Substitutions in a nanobody designed against tetracenomycin F2 cyclase

The target was tetracenomycin F2 cyclase: MDRSLIVAKVVPTAEDRVAEIFAESDATELPGLVGVRHRSLYRLHDLYVHLLETEAPAQGAVEEARGHPEFVRVSERLRPYISPYLPTWRSPRDAMAHCFYRYDAPGRQSHRYDALGRQS

The starting nanobody, numbered sequentially rather than by an antibody scheme, was: QLQLVESGGGLVQAGGSLRLSCTASGSTEAMGWFRQGPGKEREFVAYILVILGITYYADSVKGRFTISRDNAKNTLYLQMNSLKSEDTAVYYCAAKPSRILYTKTVWGKGTRVTVSS

Computed backbone of the complex, before any changes:
Amino acid sequence: MDRSLIVAKVVPTAEDRVAEIFAESDATELPGLVGVRHRSLYRLHDLYVHLLETEAPAQGAVEEARGHPEFVRVSERLRPYISPYLPTWRSPRDAMAHCFYRYDAPGRQSHRYDALGRQS
Amino acid sequence: QLQLVESGGGLVQAGGSLRLSCTASGSTEAMGWFRQGPGKEREFVAYILVILGITYYADSVKGRFTISRDNAKNTLYLQMNSLKSEDTAVYYCAAKPSRILYTKTVWGKGTRVTVSS
């Protein structure tokens, strides 16, 4: 399981619309193509944080999905509301937060999955 | 329950100016303007972060429109200058109530702006 934090700017009064756009997109085949296991969206003022958990590193899965009609559609629908946090950002990679510390508490064995996502 | 009341819409000549107002009945953390033109989807115009005073504009209105707020009157303004026929729309005030998690955006009823040649 791979975790990504995508940071951007959001129109605060459009967060309901952004949630609707993602809900509609998540009902298509697109989450399965990307390998999405969890998505949640957060706002603090106009700061947008998108927590994404995927089966494999998101960068590669997203690159493979970029040409898919549903990927293009969701991106176009979000464009009026989601913008680069800094005007100097030029690519999606600029929006990905750097993880500089991680703590994982000892887990419960009854729900452990192997590296292939199979429950053990 | 937060309520928003817009005013200031009307008929104006191209190149003219108009100021919209929106009074909120309660505390807000962000406020903004959207508009919906004939046959179009509702689109973002501008927002203001209430406490920080930070503003942001859609590209189509940058340099022509100014969003501002009078905190004492709990009133949001949109000063629209150099108006074009493309600015013809119903303008909606929108707000996020303060200190409420998982709350929906509150919308006003809208005020009509018509820009004629």

All structures here were predicted, and every binding outcome was computed from them rather than measured.

Round 1 made the substitution Y56->D in the nanobody, where the tyrosine had rested against target K9. The variant was predicted to bind better and became the parent sequence. D56 formed a salt bridge with K9, which suggests that a negative charge suited this lysine better than an aromatic ring did.

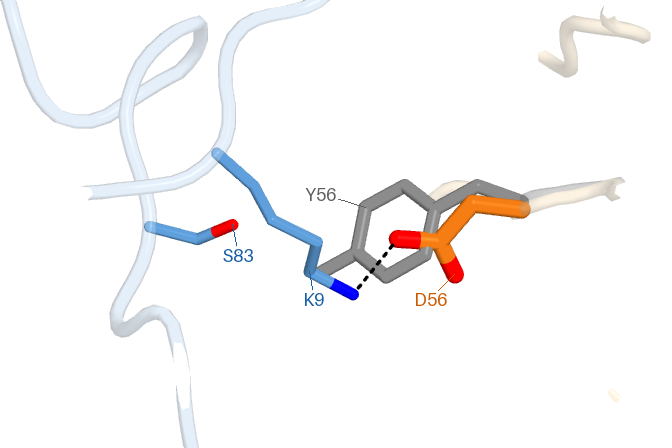
Y56->D beside target K9 and S83, with the old side chain in gray, the new one in orange and target residues in blue. Throughout, dashed lines are the polar contacts of just the one model drawn; a bond that most other predictions lack is treated as absent in the text.

Round 2 combined D56->Y, I100->V and K104->R. D56 had paired with target K9, I100 had no consistent contact, and K104 lay against target D16. Predicted binding was weaker than that of the parent sequence, which was kept. Y56 hydrogen-bonded to target S83, R104 still touched target D16, and V100 remained unengaged. Losing the salt bridge was the likeliest cause, given round 1.

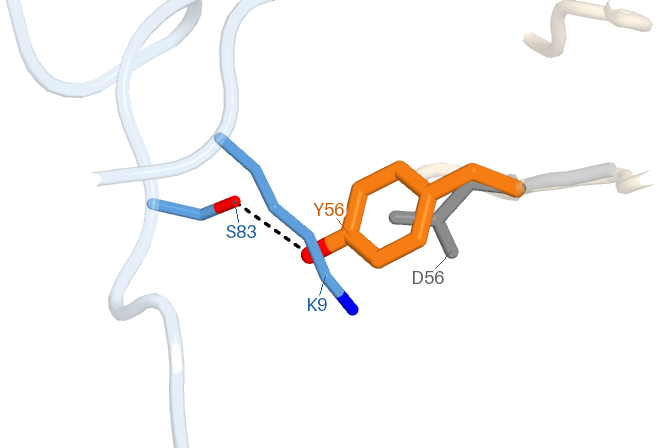
D56->Y with target K9 and S83.

Round 3 tried E29->Y and Y47->R. E29 had formed a salt bridge with target R43, while Y47 lay against target V11, P12 and D46 and hydrogen-bonded to D46. The result was much poorer predicted binding, and the pair was dropped. The nanobody could not be placed reliably on the target. Either the lost charge pair or the lost ring could have been responsible.

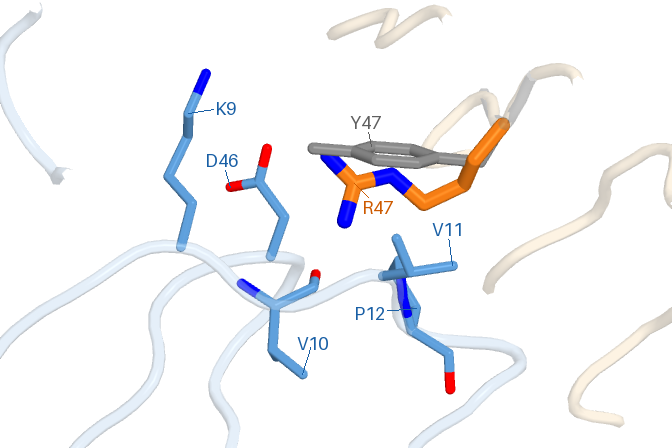
Y47->R laid onto the parent's pose, with target K9, V10, V11, P12 and D46.

Round 4 introduced L49->F, L52->Y and T105->N. Both leucines had touched target H45, and L49 also reached target D46. T105 sat against target T13 and hydrogen-bonded to its backbone, while its own backbone bonded to target D16. This variant was modelled to bind far worse and was discarded. No dependable binding geometry emerged. Two aromatic rings may have fitted poorly around H45, but the three effects could not be separated.

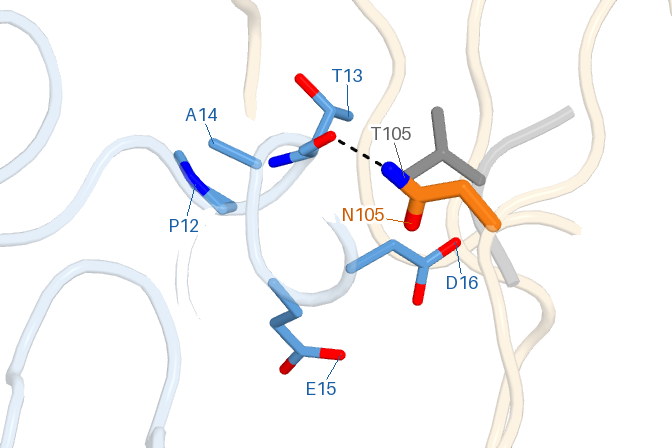
T105->N with target P12, T13, A14, E15 and D16.

Round 5 made T105->N alone, replacing the threonine that contacted target T13 and D16. Computed binding was weaker than the parent's, so threonine stayed. Asparagine kept the same contacts, but nanobody K96 lost its packing against target P12, T13 and E15. A new salt bridge from nanobody E41 to target R17 apparently did not compensate. The more polar amide may have suited this patch less well. The milder loss also implied that the leucine substitutions had contributed in round 4.

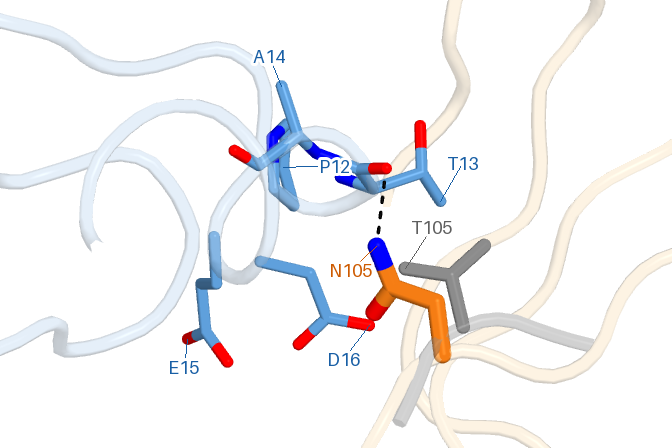
T105->N among target residues P12 through D16.

Round 6 tested L101->P and T103->P. L101 had no lasting contact, and T103 only grazed target E15 and D16. Predicted binding was essentially unaffected, and the prolines were not adopted. Both positions stayed peripheral. Nanobody K96 was no longer near the like charge of target R43, while nanobody K104 lost contact with target D16, changes that may have been minor or offset each other.

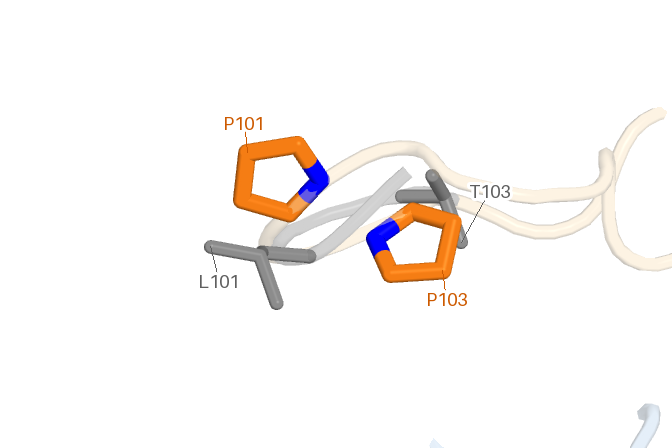
The nanobody substitutions T103->P and L101->P, with no target residue near enough to draw.

Round 7 combined G32->V, L49->N and T105->Q. G32 had just brushed target T13, L49 had contacted target H45 and D46, and T105 had engaged target T13 and D16. The variant was predicted to bind far worse, leaving the parent unchanged. With no trustworthy pose, the cause stayed open. Crowding at position 32 and polar amides at 49 and 105 were all plausible contributors.

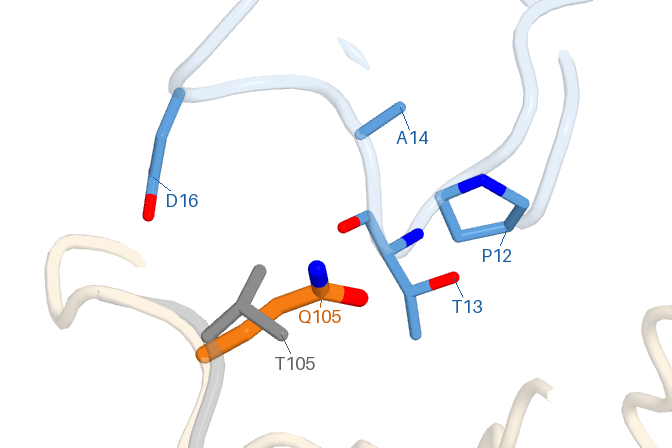
T105->Q laid onto the parent's pose, with target P12, T13, A14 and D16.

Round 8 paired L49->Y with K104->R. The leucine had sat against target H45 and D46, and the lysine against target D16. Modelled binding was much weaker than the parent's, and neither substitution was kept. The complex could not be modelled with confidence. Since R104 had been compatible with a defined pose in round 2, suspicion fell on Y49, perhaps too bulky for the space leucine filled.

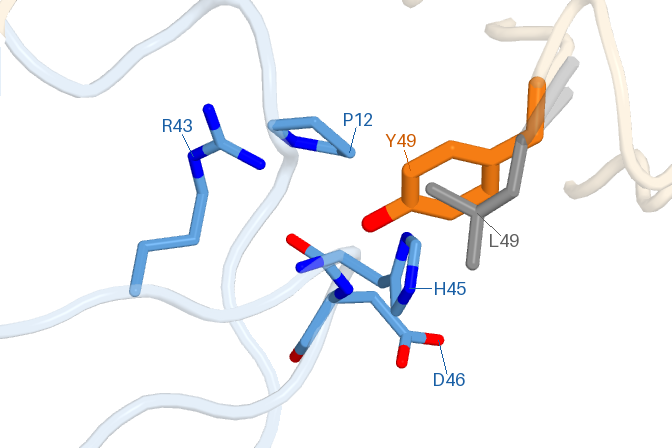
L49->Y with target P12, R43, H45 and D46.

Round 9 made A94->S, where the alanine had touched target T13. The prediction came out about even, so alanine remained. Serine kept that contact and added a hydrogen bond to T13, while nanobody F34 gained contact with target V11 and nanobody K96 lost packing against target E15. A new hydrogen bond often only repays the cost of removing water from the polar groups, which may have happened here.

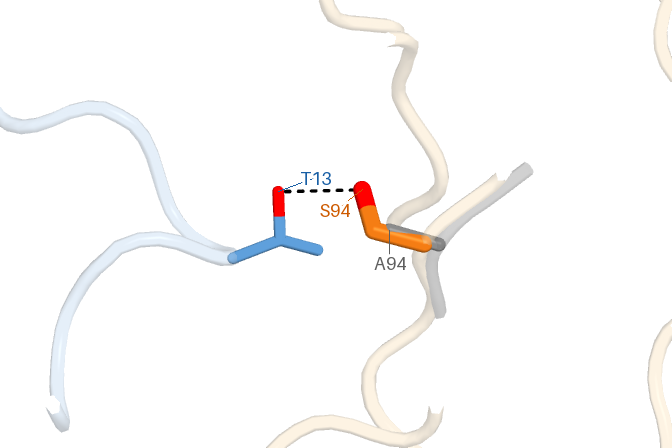
A94->S beside target T13.

Round 10 brought together Y47->R, L49->N and T105->G. On the target, Y47 had covered V11, P12 and D46, L49 had met H45 and D46, and T105 had met T13 and D16. The variant was computed to bind far worse and was set aside. It had no reliable placement, probably because three packing side chains were removed at once.

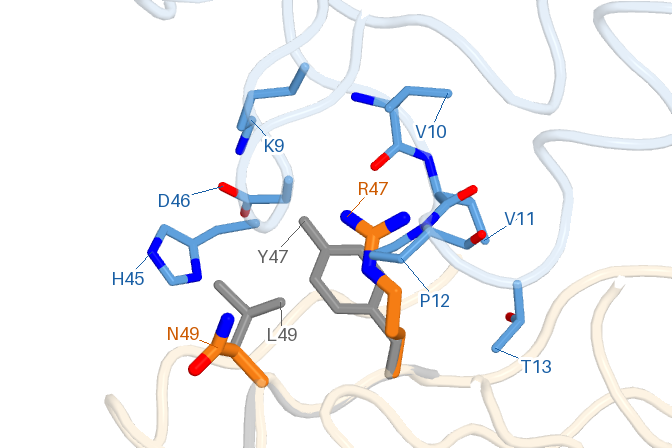
Y47->R and L49->N laid onto the parent's pose, with target K9 through T13, H45 and D46.

Round 11 tried G32->D at the glycine that lightly touched target T13. Expected binding was weaker than the parent's, so glycine stayed. Aspartate pressed against T13 and hydrogen-bonded to it, but nanobody F34 traded its contact with target T13 for one with V11, and nanobody K96 lost packing against target P12 and E15. The added side chain seemed to gain its bond at its neighbors' expense.

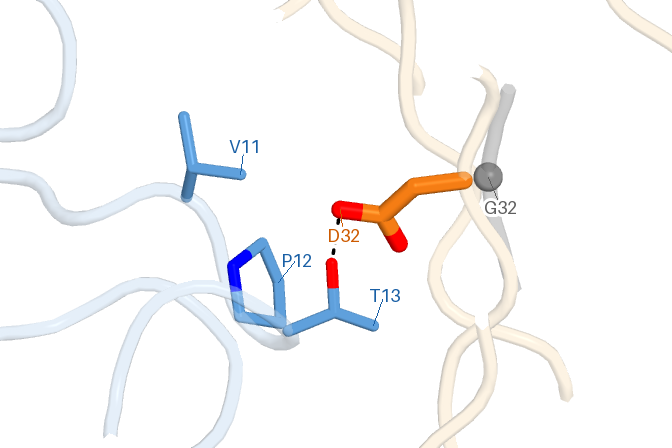
G32->D with target V11, P12 and T13.

Round 12 paired Y47->R with D56->T, replacing the ring on target V11, P12 and D46 and the salt bridge partner of target K9. The upshot was far poorer predicted binding, and the parent stood. No credible pose was found. Every variant carrying R47 had fared this way, pointing to the tyrosine's importance, although that substitution was never isolated and threonine also removed a useful charge here.

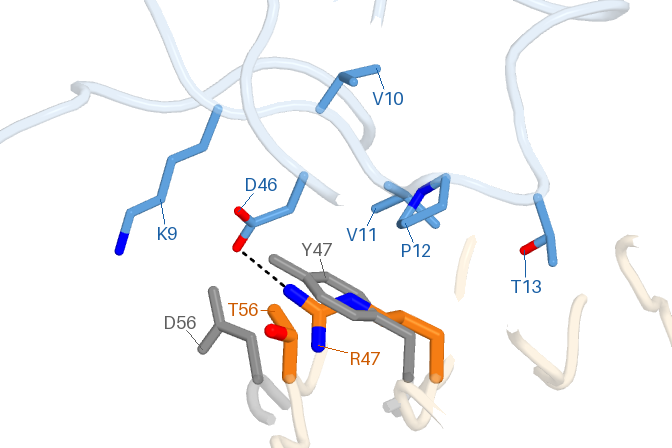
Y47->R and D56->T with target K9 through T13 and D46.

Round 13 introduced R99->G, T103->S and T105->I. R99 had no regular contact, T103 skimmed target E15 and D16, and T105 hydrogen-bonded to target T13 and D16. The variant was predicted to bind better and became the new parent sequence. I105 gave up the bond to T13 but kept the backbone bond to D16 and lay across T13, E15 and D16. Its larger nonpolar surface may have outweighed the packing lost by nanobody K96 and K104, though the gain could not be assigned to one substitution.

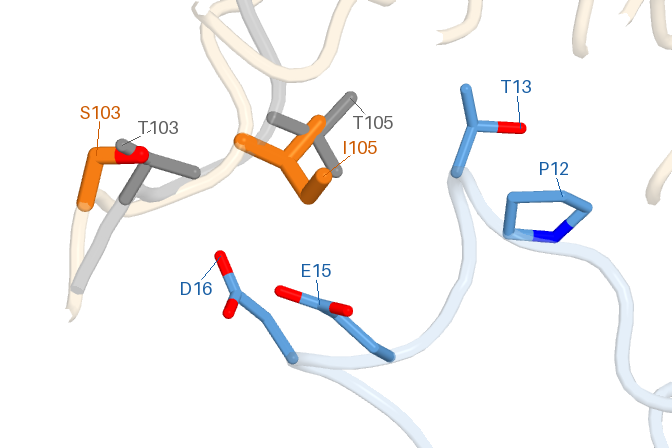
T105->I and T103->S with target P12, T13, E15 and D16.

Round 14 tested I54->T and S98->A. I54 had made only glancing contact with target D46, and S98 had no stable partner on the target. Predicted binding was stronger than the parent's, and both substitutions were carried forward. T54 and A98 engaged the target no more than their predecessors, so the contacts did not explain the gain.

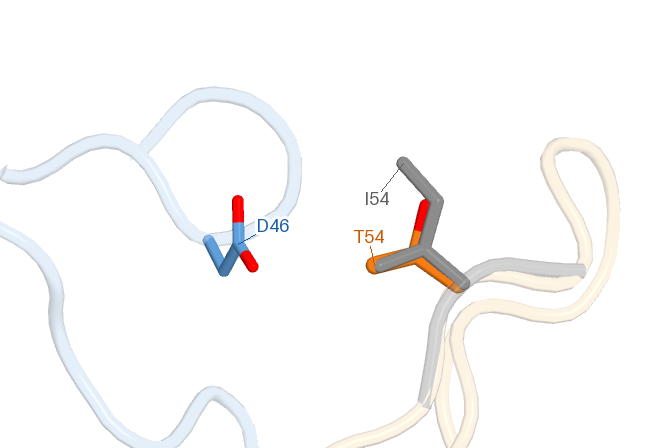
I54->T beside target D46.

Round 15 combined Y47->N and S103->Y. Y47 had spanned target V11, P12 and D46, while S103 scarcely reached target E15. The outcome was much poorer computed binding, and the pair was rejected. N47 still touched V11 and P12 and hydrogen-bonded to target T13, but lost both the packing and the hydrogen bond with D46. Y103 remained marginal, and new contacts elsewhere with target R17 and Y81 did not rescue the variant. Asparagine was probably too short to do the tyrosine's job.

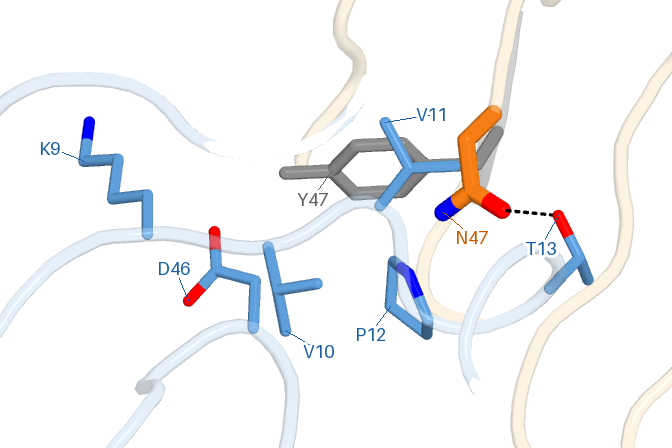
Y47->N with target K9 through T13 and D46.

Round 16 made S103->T at the serine that grazed target E15. The variant was predicted to bind about the same, so serine stayed. Threonine made the same faint contact, suggesting that the gain in round 13 had come from I105, G99 or both.

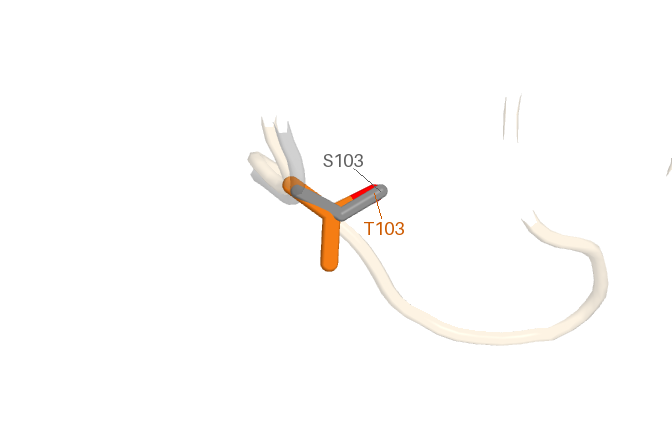
The nanobody substitution S103->T, with no target residue near enough to draw.

The best design came from round 14 and carried I54->T, Y56->D, S98->A, R99->G, T103->S and T105->I. It was predicted to bind far better than the start, with moderate confidence in the modelled interface.

Its sequence was: QLQLVESGGGLVQAGGSLRLSCTASGSTEAMGWFRQGPGKEREFVAYILVILGTTDYADSVKGRFTISRDNAKNTLYLQMNSLKSEDTAVYYCAAKPAGILYSKIVWGKGTRVTVSS

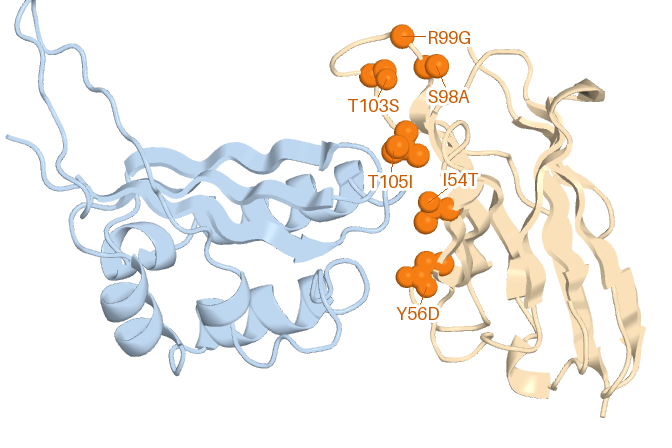
The whole final complex, with the target in pale blue, the nanobody in pale orange and side chains that differ from the start as orange spheres.

Overall, the predictions favored a binder that covered the target's V11 to A14 loop and neighboring H45 and D46 with mostly nonpolar side chains. That meant tyrosine at 47, able to both pack and hydrogen-bond to target D46, and leucines at 49 and 52, supported by nanobody A30, F34, F44 and a small residue at 94. Isoleucine at 105 appeared to suit the stretch from target T13 to D16. Charges paired around this core: nanobody D56 with target K9, the only gain isolated to one substitution, along with nanobody E29 and K96 with target R43 and E15 respectively.

The predictions disfavored asparagine at 105, aspartate in place of the glycine at 32, and every combination that replaced Y47 or L49. Position 103 accepted serine, threonine or proline. Extra hydrogen bonds to target T13 brought no predicted benefit, so the better bet was to preserve the packing and match the surrounding charges.